# Mutational analysis of a nanobody against a TetR/AcrR family protein

The target is a TetR/AcrR family transcriptional regulator C-terminal domain-containing protein from Roseobacteraceae.

Target sequence: MIERNCVMAPVPYDADRDLKAQLVDALEQSVIVITDKETLGLNRMVNAELLRDLDRAQAFYAELTTHNYPITQLIAGAMEAGTMRKADPSYAASQLLGLVKTFFFWPVYLLGERQDTSGIMEDCVNMFLSHYAADKEAAQ

Starting nanobody, numbered sequentially: EVQLVESGGGLVQAGESLRLSCAASGSIDNFYLVGWYRQPPGKQREGVAAISSNGIEFYAESVKGRFAISKANAKNTVYLQMNSLRPEDTAVYYCKVFDGGRSYWGQGTQVTVSS

The two are predicted to dock like this:
Amino acid sequence: MIERNCVMAPVPYDADRDLKAQLVDALEQSVIVITDKETLGLNRMVNAELLRDLDRAQAFYAELTTHNYPITQLIAGAMEAGTMRKADPSYAASQLLGLVKTFFFWPVYLLGERQDTSGIMEDCVNMFLSHYAADKEAAQ
Amino acid sequence: EVQLVESGGGLVQAGESLRLSCAASGSIDNFYLVGWYRQPPGKQREGVAAISSNGIEFYAESVKGRFAISKANAKNTVYLQMNSLRPEDTAVYYCKVFDGGRSYWGQGTQVTVSS
């Protein structure tokens, strides 16, 4: 039996598509992957040990700096194309993921709660683009 | 995309051991976590053990002290040594790789433990 995995492939920027729509689509796909039941269960097993052992946590997370966030490539492409202001794409991606995780990840992970998130993803992206959009009209 | 193939399953008696292998078609050095899951008959798939890219091991409480995860990066293979097997360890065992934003499952290998 072959089971299709949830995949957040690198997300290239498409200059022919609306920037906000691309960001929302990529982030919604990321949320599906990180809140998958089996992914959450493994994550809880791992972090239960890491929270009790700082040395192991440091060793474990030392390797994360070698992995790209899928959204980072999209952001870098938008910056290169001039639709976002130029900055460090990894730092910008971290800011955006921080906003999104507050509403879409932590309640599910810590509390098992699926909240009504209608409109929240768009709000997160709008807030992000209010800082990063090149002419700020994309934030509208 | 990475292809994963599990092997080493079979029928054993309680108290015996098995060693499962998960062979990857690409390098496993880049995955920050590789895990073994199992799906017992009629139940949901559950995590059993995981190993990080730099060798940090994690175990479910139900298997601590009996199972040992390891990897051989040169062979792109992750192993699960299962000692002191019990009938409740009967399941299809799957490996899964995760690089922080992508995951891939193998097709599974059956482990059956008779009393």

All structures and binding effects described here are computed predictions, not measurements.

## 1. Tyr59Asn/Gly100Tyr

Tyr59Asn/Gly100Tyr is a predicted improvement on the starting design and becomes the reference. In CDR3, Gly100 only grazes target Met8, whereas Tyr100 rests against target Asn68 and Tyr69. CDR2 residue 59 keeps its backbone hydrogen bond to target Glu49. The added aromatic surface plausibly explains the gain, although the mutations are not tested separately.

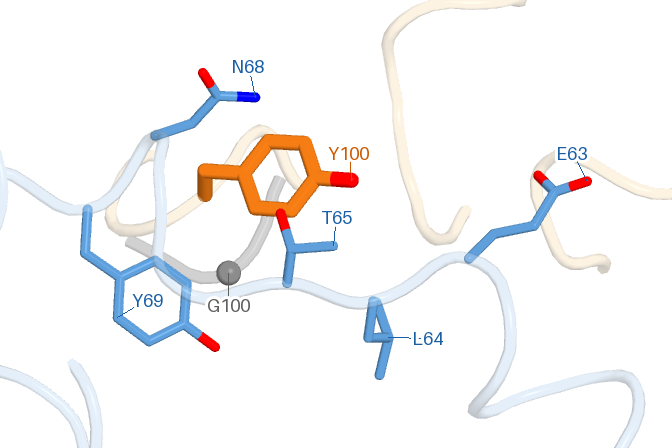
Gly100Tyr, with the old side chain in gray, the new in orange, and target residues including Asn68 and Tyr69 in blue. Only one of the repeated predictions is pictured each time, with dashes for its possible hydrogen bonds; some don't hold up in repeat predictions, and the text doesn't count them.

## 2. Tyr32Leu

The predicted effect of Tyr32Leu on binding is positive, and this mutant becomes the reference. In CDR1, Tyr32 contacts target Leu64, while leucine reaches both Leu64 and His67. Binder Ser52 and Ser53 gain hydrogen bonds to target Glu63, suggesting that the smaller side chain lets CDR2 settle against this helix.

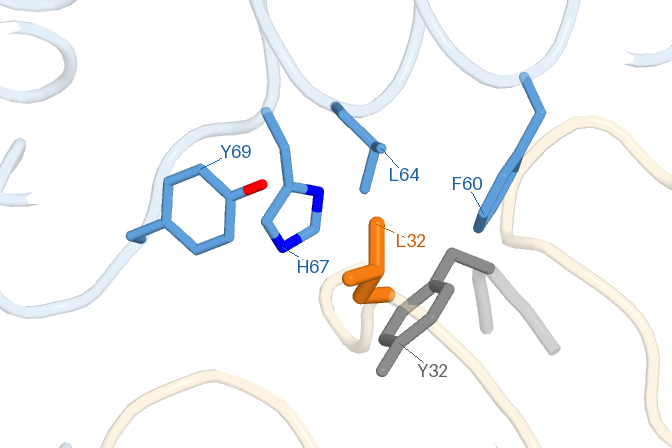
Tyr32Leu with target Phe60, Leu64, His67 and Tyr69.

## 3. Arg102Tyr

The Arg102Tyr mutant is predicted to bind about as tightly as the reference and is not retained. This CDR3 residue keeps its contact with target Pro70 and trades target Ala9 for Val7 and Pro10, apparently an even exchange of nonpolar packing.

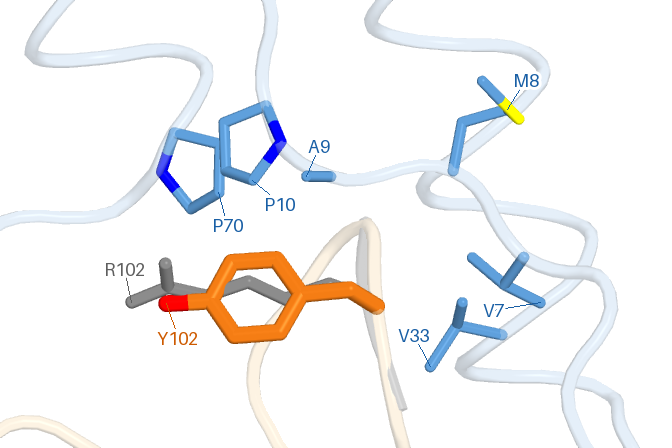
Arg102Tyr with target Val7, Ala9, Pro10 and Pro70.

## 4. Asp29Glu/Ile56Leu/Arg102Asp

Asp29Glu/Ile56Leu/Arg102Asp is a computed improvement and becomes the reference. Residue 102 leaves target Ala9 and Pro70 to lie against Met8, with which it forms a backbone hydrogen bond. The binder's N-terminus engages the same target loop: Glu1 contacts target Cys6 and Met8, and Val2 pairs with the backbone of target Val7.

CDR1 residue 29 has no stable contact before or after, and CDR2 residue 56 keeps target Ala59 and Phe60 but loses Arg56. The new backbone pairing may underlie the gain, but no single mutation can be credited.

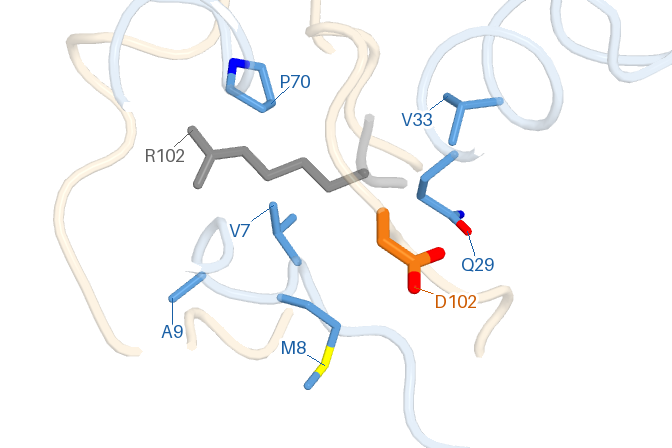
Arg102Asp with target Val7, Met8, Ala9 and Pro70.

## 5. Phe98Tyr/Asp99Glu

The modelled effect of Phe98Tyr/Asp99Glu is strongly negative, so the reference stands. In CDR3, Tyr98 preserves packing against target Thr39 and Leu42 and adds a hydrogen bond to Asn43, while residue 99 moves from target His67 to Met8. The binder shifts, and its Val2 and Leu4 lose their backbone bonds to target Val7 and Asn5, which may outweigh the new bond.

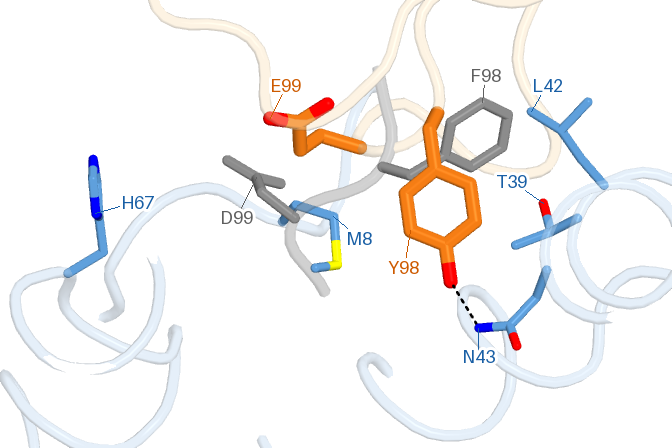
Phe98Tyr/Asp99Glu with target Met8, Thr39, Leu42, Asn43 and His67.

## 6. Leu56Phe/Tyr104Phe

The Leu56Phe/Tyr104Phe mutant is predicted to bind far more loosely than the reference. Phe56 adds target Arg56 to the existing Ala59 and Phe60 contacts. In CDR3, Tyr104 pairs with the backbone of target Cys6 and lies against Cys6 and Met8, but Phe104 has no lasting contact and the binder moves. The hydroxyl may help position this segment, though the bulkier residue 56 could also be responsible.

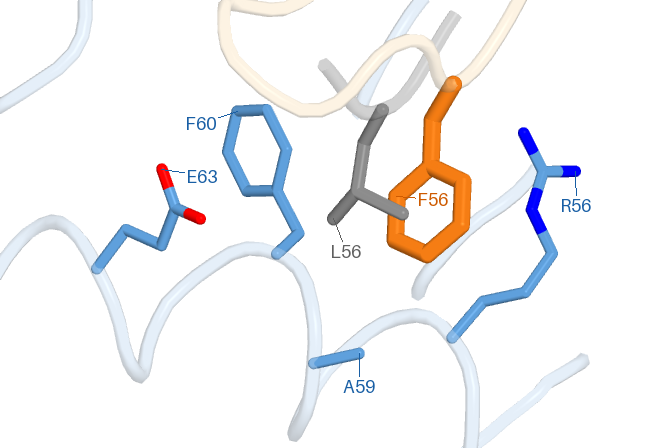
Leu56Phe with target Arg56, Ala59, Phe60 and Glu63.

## 7. Asp99Glu

Asp99Glu alone is a large predicted setback. Asp99 sits against target His67, whereas glutamate only brushes target Val7, Met8 and His67, and the backbone bonds of binder Val2 and Leu4 disappear. Charge is conserved, so the extra length is the likely problem. This mutation could suffice to explain mutant 5.

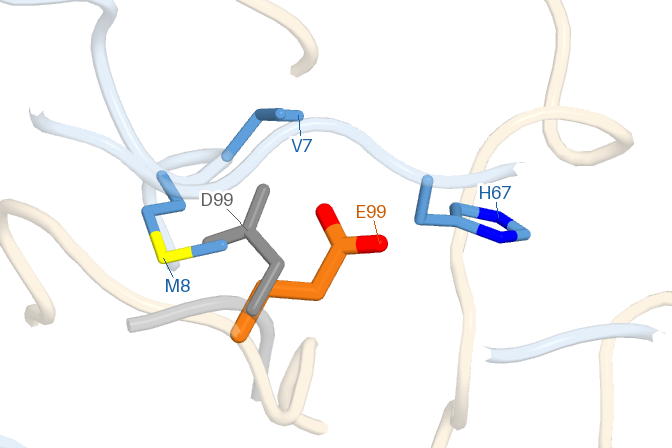
Asp99Glu with target Val7, Met8 and His67.

## 8. Leu33Ile/Phe98Leu/Asp102Tyr

The computed effect of Leu33Ile/Phe98Leu/Asp102Tyr is negative. CDR1 residue 33 still contacts target Phe60, but the smaller Leu98 keeps target Thr39 and loses Leu42. Tyr102 exchanges the backbone bond to target Met8 for packing against Val7, and binder Leu4 separates from target Asn5. New polar contacts from binder Lys96 to target Asp36 and Thr39 apparently do not compensate.

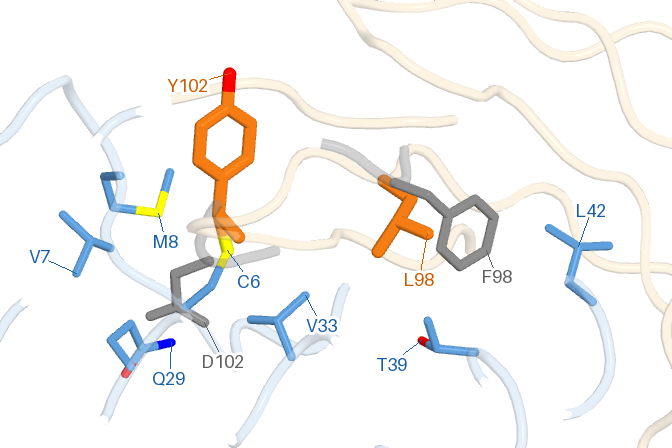
Phe98Leu/Asp102Tyr with target Val7, Met8, Thr39 and Leu42.

## 9. Asp102Ser

The Asp102Ser mutant is expected to bind more loosely than the reference. Serine loses the backbone bond to target Met8 and only skims target Cys6, Met8 and Val33, while binder Glu1 and Val2 lose their contacts with the loop. Serine has the same backbone groups as aspartate, so the aspartate side chain presumably supports the pairing indirectly, perhaps by shaping CDR3.

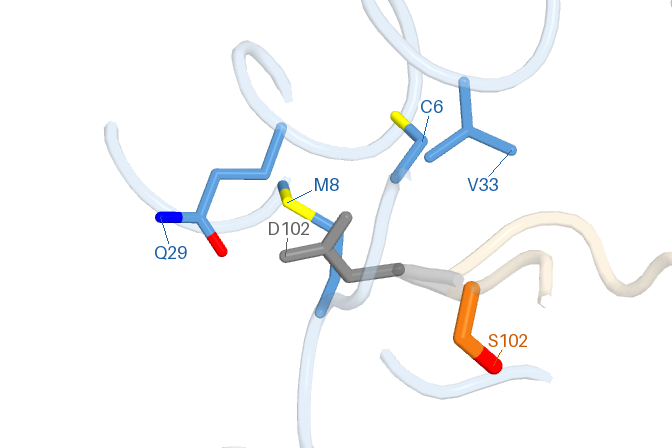
Asp102Ser with target Cys6, Met8, Gln29 and Val33.

## 10. Asn59Gly/Tyr100Asp/Ser103Arg

Asn59Gly/Tyr100Asp/Ser103Arg is a modelled setback. In the reference, Tyr100 contacts target Ile34 and Tyr69 and hydrogen-bonds to Lys101; in the repositioned mutant, Asp100 merely grazes target Val7. CDR3 residue 103 trades packing against target Val7 for a salt bridge to Asp36, and Gly59 retains the backbone bond to target Glu49. Loss of the aromatic ring is a plausible cause, though it is not isolated here.

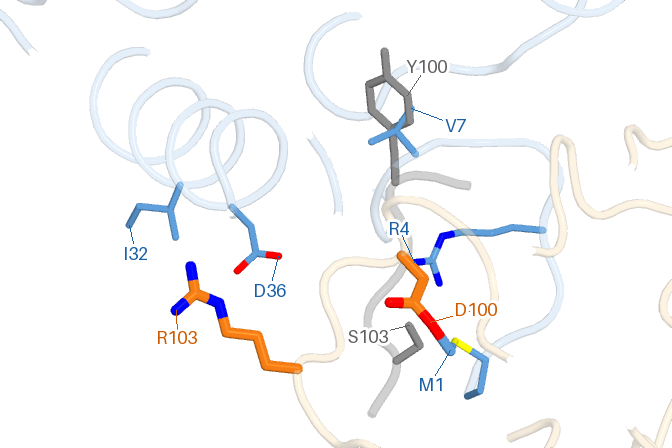
Tyr100Asp/Ser103Arg with target Arg4, Val7, Ile32 and Asp36, the old binder superposed on the new pose.

## 11. Ser52Lys/Ser53Arg/Asp102Phe

The predicted effect of Ser52Lys/Ser53Arg/Asp102Phe is strongly negative. Salt bridges replace the hydrogen bonds from the CDR2 serines to target Glu63, while Phe102 loses the bond and packing with target Met8, and the binder is displaced. Either the long basic side chains or the loss of Asp102 could outweigh the complementary charges.

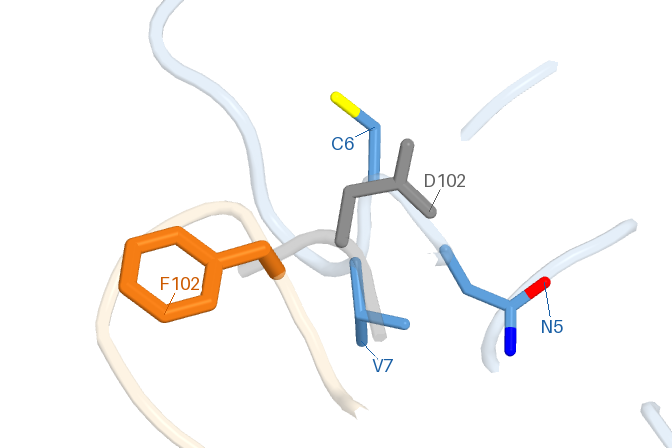
Asp102Phe with target Asn5, Cys6 and Val7, the old binder superposed on the new pose.

## 12. Phe31Asp/Asn54Asp

The Phe31Asp/Asn54Asp mutant is predicted to bind more weakly than the reference. In CDR1, Phe31 covers target Val7, whereas Asp31 has only a marginal contact with target His67. In CDR2, Asp54 keeps the asparagine's contacts with target Glu63 but brings a negative charge close to it. Lost hydrophobic contact and repulsion may both contribute.

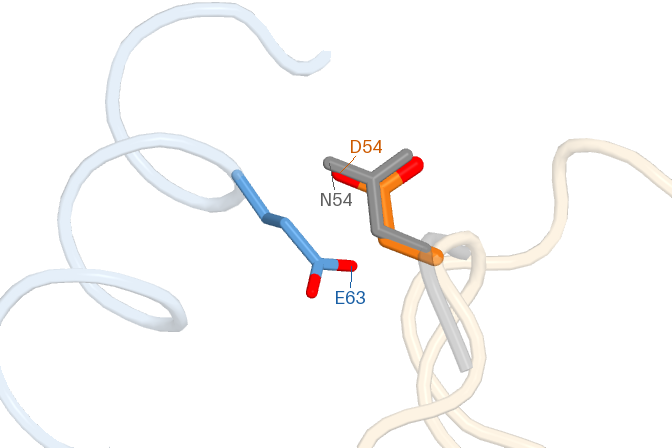
Asn54Asp with target Glu63.

## 13. Leu56Met/Phe58Val/Tyr100Asn

Leu56Met/Phe58Val/Tyr100Asn is a large computed setback. Met56 retains target Ala59 and Phe60. In CDR2, Phe58 spans target Val46, Glu49, Leu50 and Arg56; valine gives up Val46 and Arg56 and picks up Phe60. Asn100 loses the tyrosine's partners, and the binder changes position. Removing two aromatic rings probably accounts for the loss, in unknown shares.

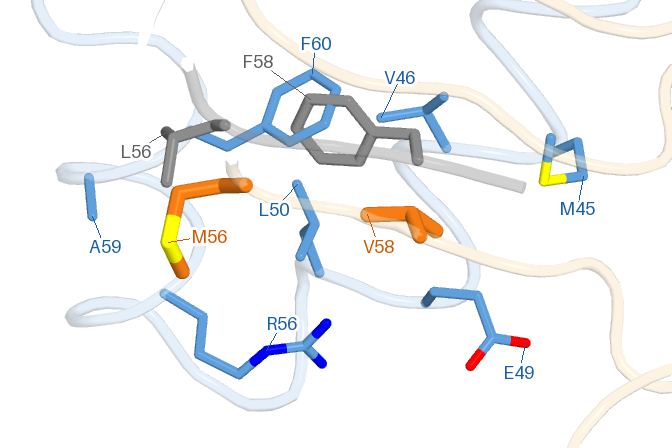
Leu56Met/Phe58Val with target Val46, Glu49, Leu50, Arg56, Ala59 and Phe60.

## 14. Ser52Asn/Phe98His

The expected effect of Ser52Asn/Phe98His on binding is strongly negative. Asn52 stays against target Phe60 but lacks the serine's hydrogen bond to Glu63. His98 keeps target Leu42 and loses Thr39, and the binder shifts. A larger residue at 52 or a more polar ring at 98 may fit poorly, but the two effects cannot be separated.

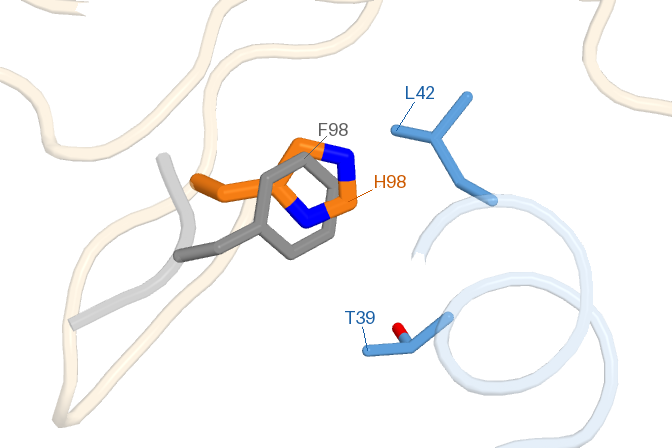
Phe98His with target Thr39 and Leu42.

## 15. Leu32Ile

The Leu32Ile mutant is predicted to bind much more loosely than the reference. Isoleucine keeps target Leu64 and His67 but loses Glu63, and binder Glu1 and Val2 release target Cys6, Val7 and Met8. The small local change does not readily explain so large an effect; branching nearer the backbone may alter how CDR1 sits.

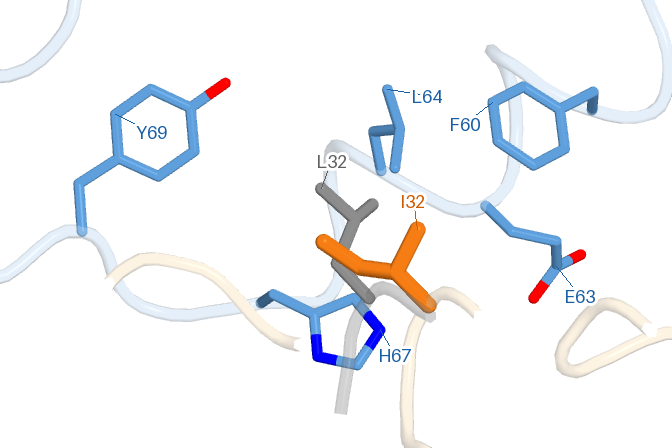
Leu32Ile with target Phe60, Glu63, Leu64 and His67.

## 16. Tyr100Ser

Tyr100Ser is a predicted setback. Serine contacts target Val7 but gives up the packing against target Ile34 and Tyr69 and the hydrogen bond to Lys101. Binder Val2 and Leu4 also lose their backbone bonds. This single mutation supports a role for the tyrosine's reach and ring, consistent with mutants 1, 10 and 13.

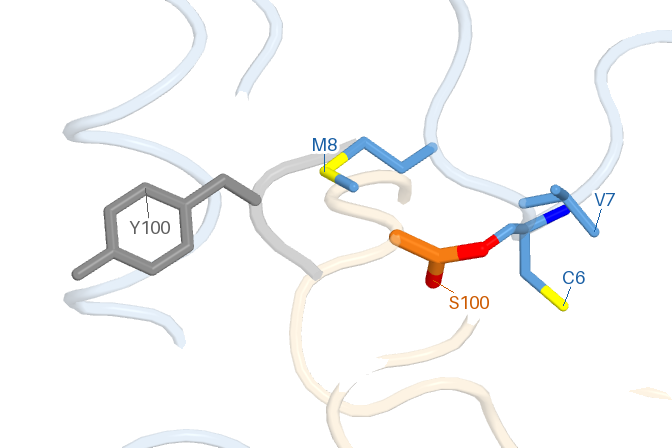
Tyr100Ser with target Cys6, Val7 and Met8, the old binder superposed on the new pose.

## Final design and target preferences

Mutant 4 is the best design overall, with much better predicted binding than the start and a confidently modelled interface. It carries Asp29Glu/Tyr32Leu/Ile56Leu/Tyr59Asn/Gly100Tyr/Arg102Asp.

Final sequence: EVQLVESGGGLVQAGESLRLSCAASGSIENFLLVGWYRQPPGKQREGVAAISSNGLEFNAESVKGRFAISKANAKNTVYLQMNSLRPEDTAVYYCKVFDYGDSYWGQGTQVTVSS

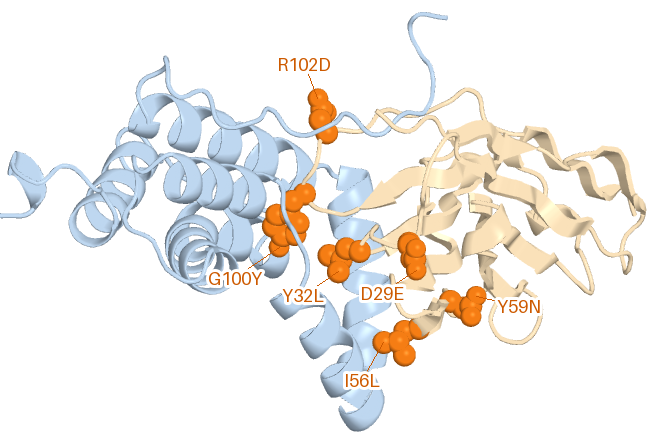
The final complex, with the target in pale blue, the binder in pale orange and side chains that differ from the start as orange spheres.

The predictions favor a binder that covers the target's helices while pairing with the backbone of its N-terminal loop, from Asn5 to Met8. Binder Val2, Leu4, Asp102 and Tyr104 supply this pairing, and every setback loses part of it. Single mutations give the clearest side-chain preferences: leucine at 32 against target Glu63, Leu64 and His67; the short aspartate at 99; tyrosine at 100, reaching target Ile34, Tyr69 and Lys101; and aspartate over serine at 102.

Combined mutations suggest, less firmly, keeping phenylalanine at binder positions 31, 58 and 98 for hydrophobic packing, tyrosine at 104, and small, neutral polar residues at 52 to 54 beside target Glu63. The predictions disfavor shrinking these aromatic residues, and added salt bridges do not rescue mutants that lose backbone pairing. They also argue against seemingly conservative replacements such as Asp99Glu and Leu32Ile, which preserve chemistry but change shape.